Designing a minibinder for a small secreted protein from Clonostachys

The target is a small secreted protein from the fungus Clonostachys. Its site is a surface of strands and adjoining loops, where small polar side chains lie among aromatic ones.

Target sequence: MQFSVAAILTTLLAGTALATPTPMEAESTEVKSMSSSATWTIRHLRRECDHNDSCCTWYFAVDDGRSQWCDCEFRTYSTHDTPASRAQGKEQWCGPYVITSGWSGQFGEGNGFTTFSVVDKGRREIAWPAYKDEQVWGGHVVRPDQCYPVQWLP

The starting binder, 63 residues long: METFAEAVRRRMREVREAGASEEEVRRAGREALDEAGVRALKEGETLQEILKKRAEVLPEILR

Co-folded model of the target and the binder:
């Protein structure tokens, strides 16, 4: 009967076109963009530098939402002209991830920040976490944990 | 050859002019910066070079 249309229209109030939504269909309606669907969360990030700023260690976990978190210790080292807290970090592995960092002070003292490249070569995925110096001063854990969009490397 | 800064500013401007919120504009800027980094990597730039360029532009997005 076409006047069971009221029951069909009630079903449509659940946000699907003309069919009774299934749990999967409703869930897929809410996940509508492949380019924005994946994120990685950097868990419990802190940075500890030694007294002479000759070595800084970044402690964090990479949470890709799919597997057990990968715990990382990433180190930067002073150079001739640059303390470790402001040095670039050379390529280092953390489980499946290859990680590099860069620091910038272009906006003056107190406005420095570090960006990481976090690459999963096996899955061809990359994210670019970033932290201001003020977030990591004193070795305090960054709260809340920060999450980042993941890009696919074709 | 568009620089990282130019790509980010163009994308943020386009999204802002389309009526997006400033939070959406910042998100679009981050996406454009990430895309520029991926292109540079594919064109043979090292990750260290890309990280330096990215670090120089990122504050424009975070403001």
């Amino acid at each position: 009967m076409q006047f069971s249309v009221a029951a069909i229209l009630t079903t449509l109030l659940a946000g699907t076109a003309l069919a009774t939504p299934t749990p999967m269909e409703a869930e897929s309606t809410e996940v509508k963009s492949m380019s924005s669907s994946a994120t990685w969360t950097i868990r419990h990030l802190r940075r500890e530098c030694d007294h002479n700023d000759s070595c800084c260690t970044w402690y964090f976990a990479v949470d890709d939402g799919r597997s057990q978190w990968c715990d990382c210790e990433f180190r930067t080292y002073s150079t001739h002209d640059t303390p470790a807290s402001r040095a670039q970090g050379k390529e280092q592995w953390c489980g499946p991830y290859v990680i590099t960092s860069g620091w910038s002070g272009q906006f003056g003292e107190g406005n420095g920040f570090t960006t990481f490249s976090v690459v999963d070569k096996g899955r061809r995925e990359i994210a670019w976490p970033a932290y201001k110096d003020e977030q990591v001063w004193g070795g305090h854990v960054v709260r809340p944990d920060q999450c980042y969009p993941v890009q696919w490397l074709p | 050859m568009e620089t990282f800064a130019e790509a980010v500013r163009r994308r943020m401007r386009e999204v802002r002019e389309a009526g997006a919120s400033e939070e959406e504009v910042r998100r679009a800027g981050r996406e454009a910066l990430d895309e520029a980094g991926v292109r540079a990597l594919k064109e043979g730039e090292t990750l260290q070079e890309i990280l330096k360029k990215r670090a120089e532009v990122l504050p424009e997005i975070l403001r």

Every structure and binding outcome described here comes from computation rather than measurement.

At the start, the binder's second helix sets Asp34 and Val38 against the target's Gln151 and nearby residues. Its third helix places Leu51 by the target's Thr100 and Thr115, Ile50 and Arg54 on the target's Trp128, and Ala55, Leu58 and Pro59 around the target's Phe113. Each design is compared with the parent sequence, meaning the best one so far.

What happens when p.Leu47Gln puts an amide in the binder's third helix? The change is computed to be strongly favorable and enters the parent sequence. Leucine only grazes the target's Thr100 and Ser117, whereas glutamine rests against both and hydrogen-bonds to Ser117. A polar side chain probably suits these hydroxyls better, enough to outweigh losses elsewhere, including hydrogen bonds to the target's Gln106 and the backbone of its Trp128.

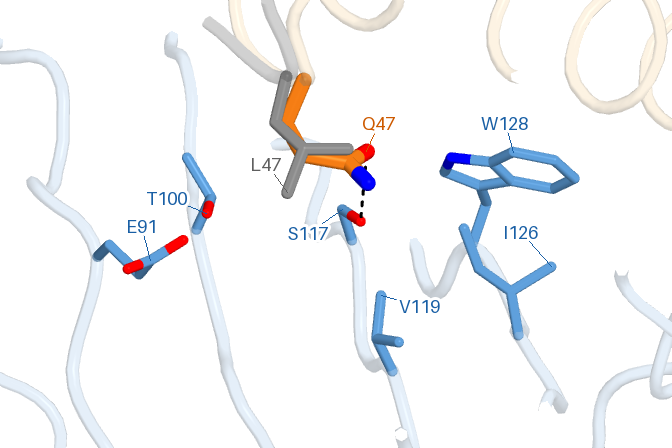
The change p.Leu47Gln, with the old side chain gray, the new one orange, and target residues including Thr100 and Ser117 blue. Each close-up shows one of several predicted models, with close polar atoms joined by dashes; a bond that most other predictions lack is treated as absent in the text.

Would an aromatic ring serve further along that helix, as in p.Arg54Trp? This is computed to be strongly unfavorable. Arginine lies against the target's Trp128, and with tryptophan in its place the binder cannot be positioned reliably. A flexible, positively charged side chain may fit that ring in a way that a rigid indole cannot.

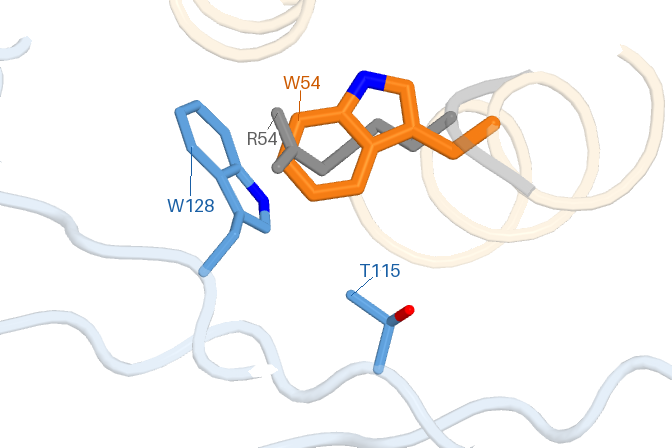
The change p.Arg54Trp beside the target's Thr115 and Trp128.

How about altering both helices with p.Asp34Gln/p.Gln47Pro/p.Ala55Tyr? Together they are computed to be highly unfavorable, leaving no dependable binding arrangement. In the parent sequence, Asp34 meets the target's Trp128 and Gln151, Gln47 bonds to the target's Ser117, and Ala55 touches the target's Phe113. Proline cannot make that bond and tyrosine may crowd the interface, but this design cannot separate their effects.

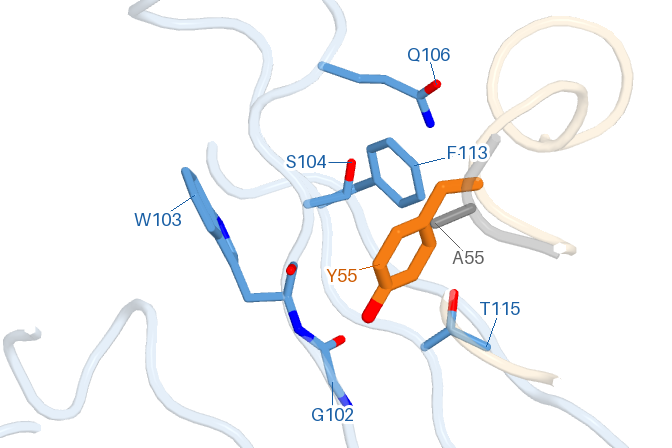
The change p.Ala55Tyr near the target's Ser104, Gln106 and Phe113.

What does p.Gln47Pro do alone? Its effect is computed to be strongly unfavorable. Proline still touches the target's Thr100, but the hydrogen bond to the target's Ser117 disappears and the binder shifts. Losing the amide is a plausible cause, and proline's constraint on the helical backbone may add to it.

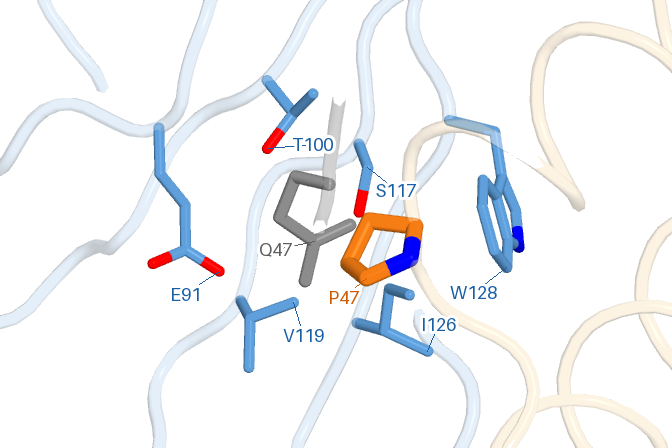
The change p.Gln47Pro with the target's Thr100, Ser117 and Val119.

And in different company, as p.Gln47Pro/p.Leu51Ala/p.Pro59Val? The combination is computed to be very unfavorable, and the binder's placement becomes uncertain. The binder's Leu51 normally spans the target's Thr100, Ser101, Thr115, Phe116 and Ser117, while its Pro59 meets the target's Phe107. Alanine would cover less surface, but Pro47 is costly by itself, so the other changes cannot be judged.

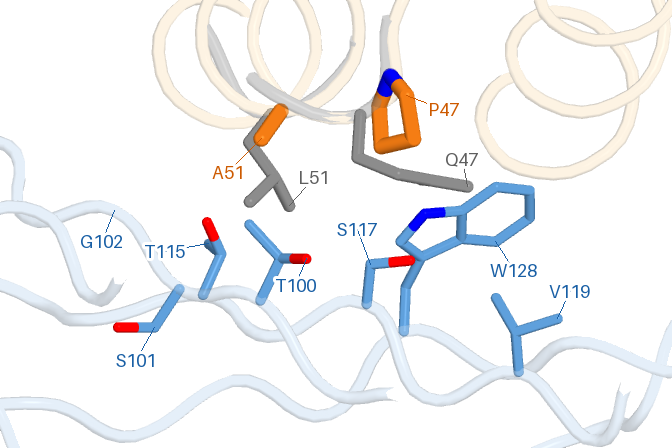
The changes p.Leu51Ala/p.Gln47Pro, overlaid on the earlier pose, near the target's Thr100, Thr115 and Ser117.

What comes of enlarging a second-helix side chain with p.Val38Trp? The result is computed to be sharply unfavorable. Valine nestles among the target's Trp128, Gln151 and Leu153, while tryptophan yields no trustworthy model of the complex. The space probably accommodates a compact hydrophobic group but not a double ring.

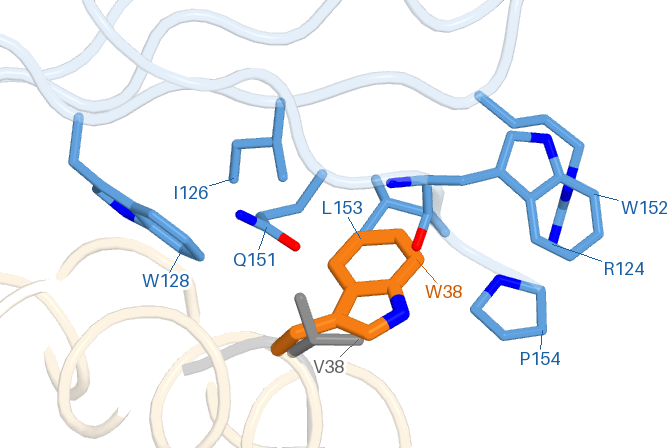
The change p.Val38Trp, overlaid on the earlier pose, among the target's Trp128, Gln151 and Leu153.

How does the binder respond to p.Lys42Val/p.Leu51Ser? This pair is computed to be strongly unfavorable. In the second helix, Val42 touches the target's Pro154 as lysine does. The binder's Ser51 hydrogen-bonds to the target's Thr100 and makes backbone-mediated bonds with the target's Thr115 and Ser117. Those bonds may not repay the loss of leucine's nonpolar bulk, since polar groups must give up water to form them, though neither change is tested alone.

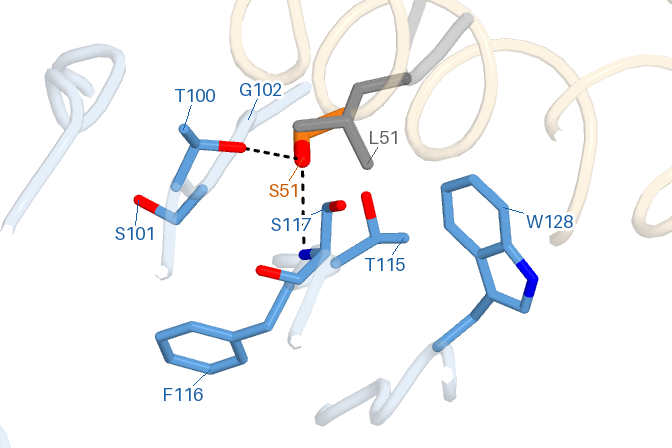
The change p.Leu51Ser beside the target's Thr100, Ser101, Thr115 and Ser117.

What would you expect from p.Leu41Glu/p.Ala55Ser/p.Leu62Phe? The set is computed to be favorable, and all three changes are carried forward. In the binder's second helix, Glu41 leans on the target's Leu153, which leucine only brushes. Ser55 keeps alanine's contact with the target's Phe113, and Phe62, in the binder's terminal loop, just reaches the target's Ala130, where leucine has no lasting partner. Meanwhile the binder's Gln47 moves its hydrogen bond from the target's Ser117 to Trp128. A closer fit at the site's edges may help, but no single change can claim the gain.

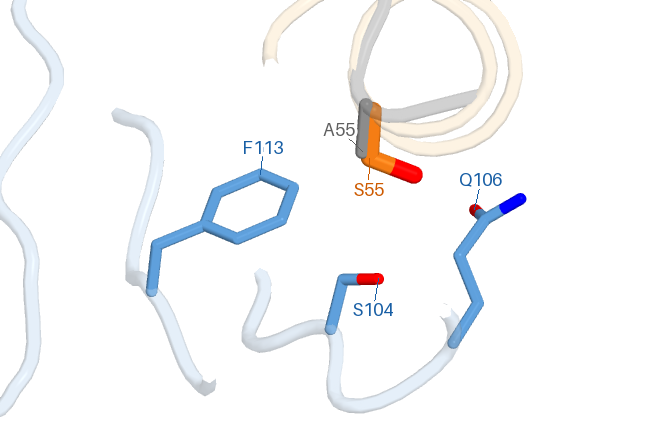
The change p.Ala55Ser near the target's Ser104, Gln106 and Phe113, with the old binder overlaid on the new pose.

What if two charges are reversed, with p.Lys52Glu/p.Arg63Asp? This design is computed to be favorable and becomes the parent sequence. Position 52, in the binder's third helix, has no consistent target contact with either side chain. At the binder's tip, Asp63 forms a salt bridge with the target's Lys132, whereas arginine finds no regular partner. The binder's Gln47 also regains its bond to the target's Ser117. Better charge matching is a reasonable inference for the pair.

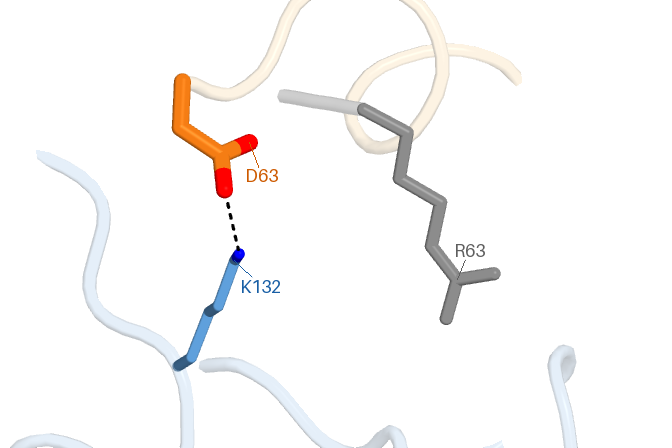
The change p.Arg63Asp and the target's Lys132, with the old binder overlaid on the new pose.

How does p.Pro59Gly fare, late in the third helix? It is computed to be highly unfavorable. Proline's ring sits against the target's Phe107 and Phe113, and the glycine version has no well-defined placement. Glycine removes nonpolar surface and loosens the backbone, either of which could explain the loss.

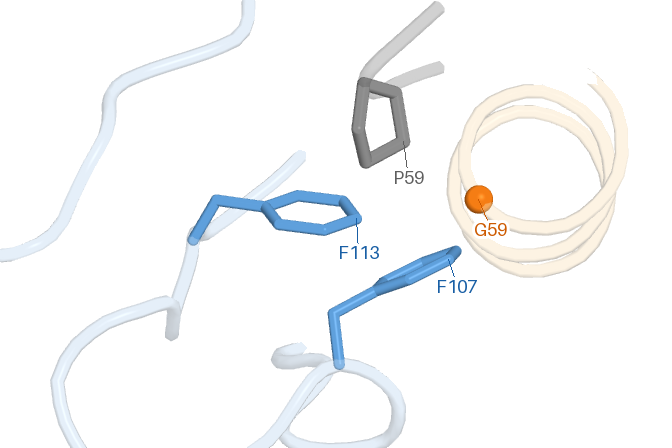
The change p.Pro59Gly, overlaid on the earlier pose, beside the target's Phe107 and Phe113.

What about a larger hydrophobic residue mid-helix, p.Leu51Trp? Tryptophan here is computed to be very unfavorable. Leucine lies close against the target's strands around Ser101 and Thr115, and its replacement leaves the complex uncertain. An indole is probably too bulky to let the helix lie flat there.

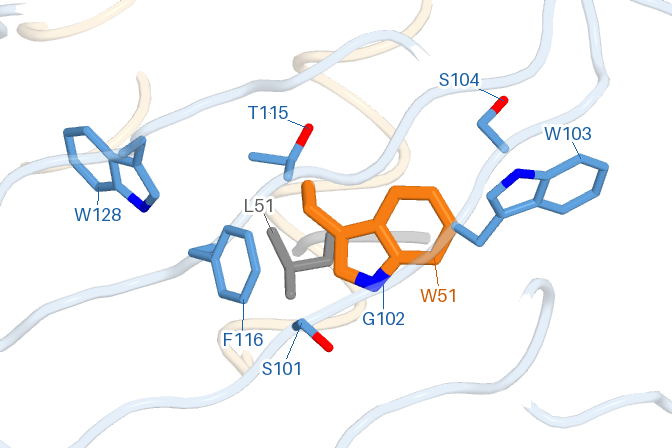
The change p.Leu51Trp near the target's Ser101, Gly102, Thr115 and Phe116.

What follows when p.Asp63Gln puts a neutral side chain at the binder's tip? The effect is computed to be about neutral, so the parent sequence keeps Asp63. The salt bridge to the target's Lys132 vanishes, and glutamine makes no lasting contact instead. That bridge therefore seems to contribute little. The earlier gain may owe more to removing the binder's Arg63, or to its Glu52.

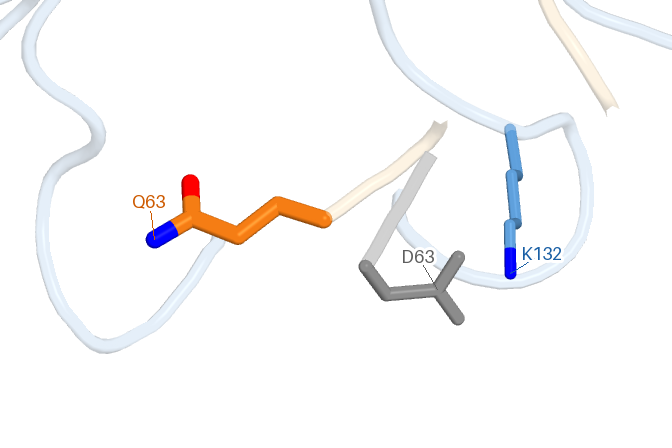
The change p.Asp63Gln with the target's Lys132.

Where does p.Gln47His/p.Leu51Asn/p.Arg54Lys take the third helix? These changes are computed to be strongly unfavorable, with no convincing bound arrangement. They replace the glutamine bonded to the target's Ser117 and Trp128, the leucine covering its strands, and the arginine on its Trp128. Lysine keeps the charge but lacks arginine's flat end, and asparagine is far more polar than leucine. Any of the three could be responsible.

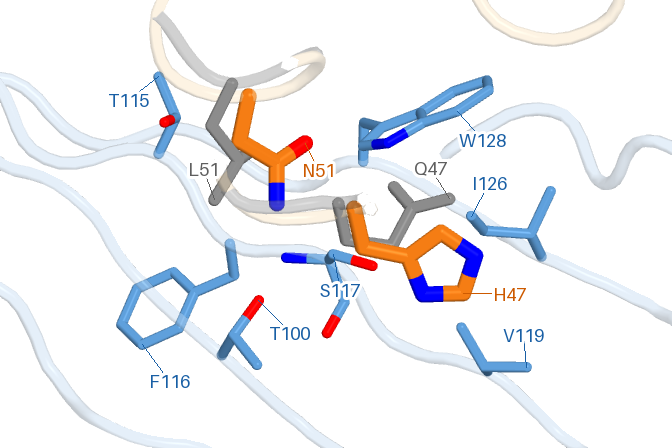
The changes p.Leu51Asn/p.Gln47His, overlaid on the earlier pose, near the target's Thr115, Ser117 and Trp128.

And what of p.Ile50Pro/p.Arg54Gln/p.Leu58Pro in the same helix? The outcome is computed to be severely unfavorable, and the binder's position is unresolved. In the parent sequence, Ile50 and Arg54 meet the target's Trp128, and Leu58 meets the target's Phe113. Prolines within a helix interrupt its backbone hydrogen bonds, so this design may disturb the fold as well as those contacts.

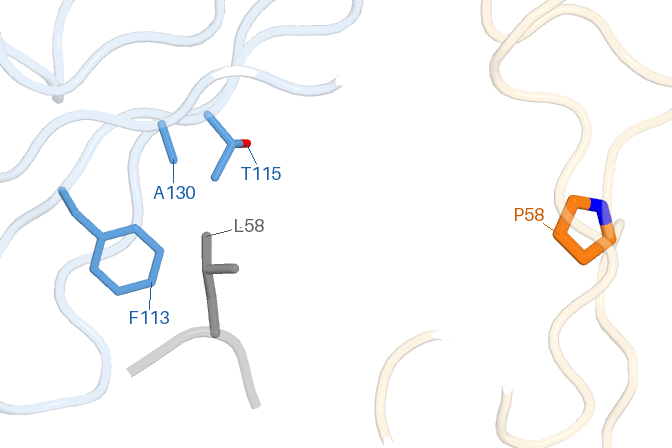
The change p.Leu58Pro, overlaid on the earlier pose, by the target's Phe113, Thr115 and Ala130.

Which way does p.Gln47His/p.Glu56Lys/p.Asp63Tyr go? It is computed to be very unfavorable, and no reliable complex emerges. Beforehand, the binder's Glu56 only skims the target's Gln106 and Phe107, and its Asp63 pairs with the target's Lys132. Histidine may fail to reproduce glutamine's bonds to the target's Ser117 and Trp128, although the shift toward positive charge or tyrosine's bulk could also matter.

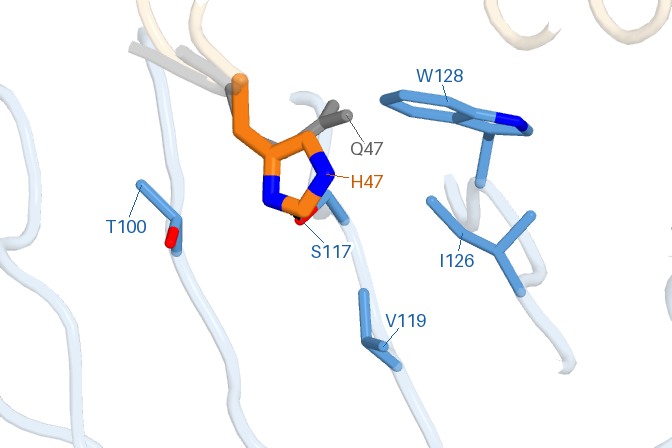
The change p.Gln47His among the target's Thr100, Ser117 and Trp128.

How does an aliphatic side chain perform in p.Arg54Leu? Leucine is computed to be strongly unfavorable. Arginine rests on the target's Trp128, but the leucine version cannot be placed with confidence. Since tryptophan also fares poorly here, hydrophobicity alone seems insufficient. Arginine's reach, or the attraction between its charge and an aromatic ring, may be what counts.

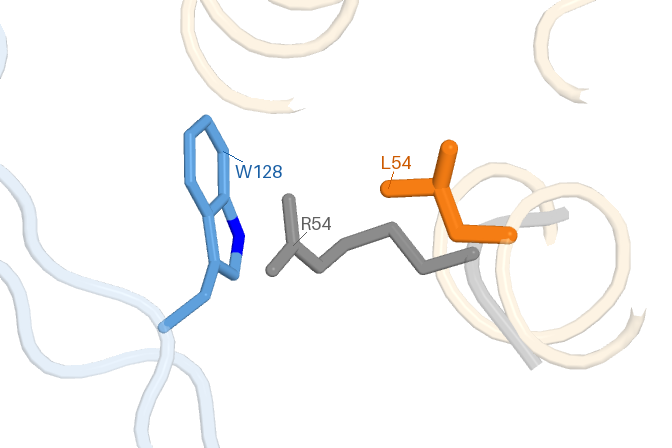
The change p.Arg54Leu, overlaid on the earlier pose, beside the target's Trp128.

The best design overall carries p.Leu41Glu/p.Leu47Gln/p.Lys52Glu/p.Ala55Ser/p.Leu62Phe/p.Arg63Asp. It is computed to be far more favorable than the start, with a confidently predicted interface.

Its sequence is: METFAEAVRRRMREVREAGASEEEVRRAGREALDEAGVRAEKEGETQQEILEKRSEVLPEIFD

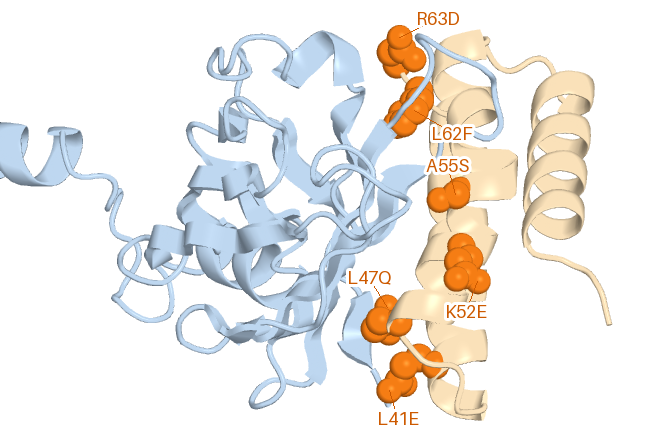
The whole final complex, with the target pale blue, the binder pale orange, and side chains that differ from the start as orange spheres.

So what does this target want from a binder? The predictions favor a helix laid across its strands, with glutamine at binder position 47 to hydrogen-bond with the target's Ser117 and Trp128. They favor a medium-sized hydrophobic residue, leucine, at binder position 51, arginine at 54 against the target's Trp128, and proline at 59 against the target's Phe107 and Phe113. On the neighboring helix, they favor the compact Val38 beside the target's Trp128, Gln151 and Leu153.

The binder's Asp34, Ile50, Leu58 and Phe62 extend the modelled interface, though none is tested alone. Trading basic for acidic residues at binder positions 52 and 63 is favored as a pair, without an evident need for the salt bridge. The predictions argue against tryptophan at binder positions 38, 51 or 54, leucine at 54, proline at 47 and glycine at 59. Less certainly, because the evidence comes from combined changes, they also discourage small or polar residues at 51, histidine at 47 and new prolines in the middle of the third helix.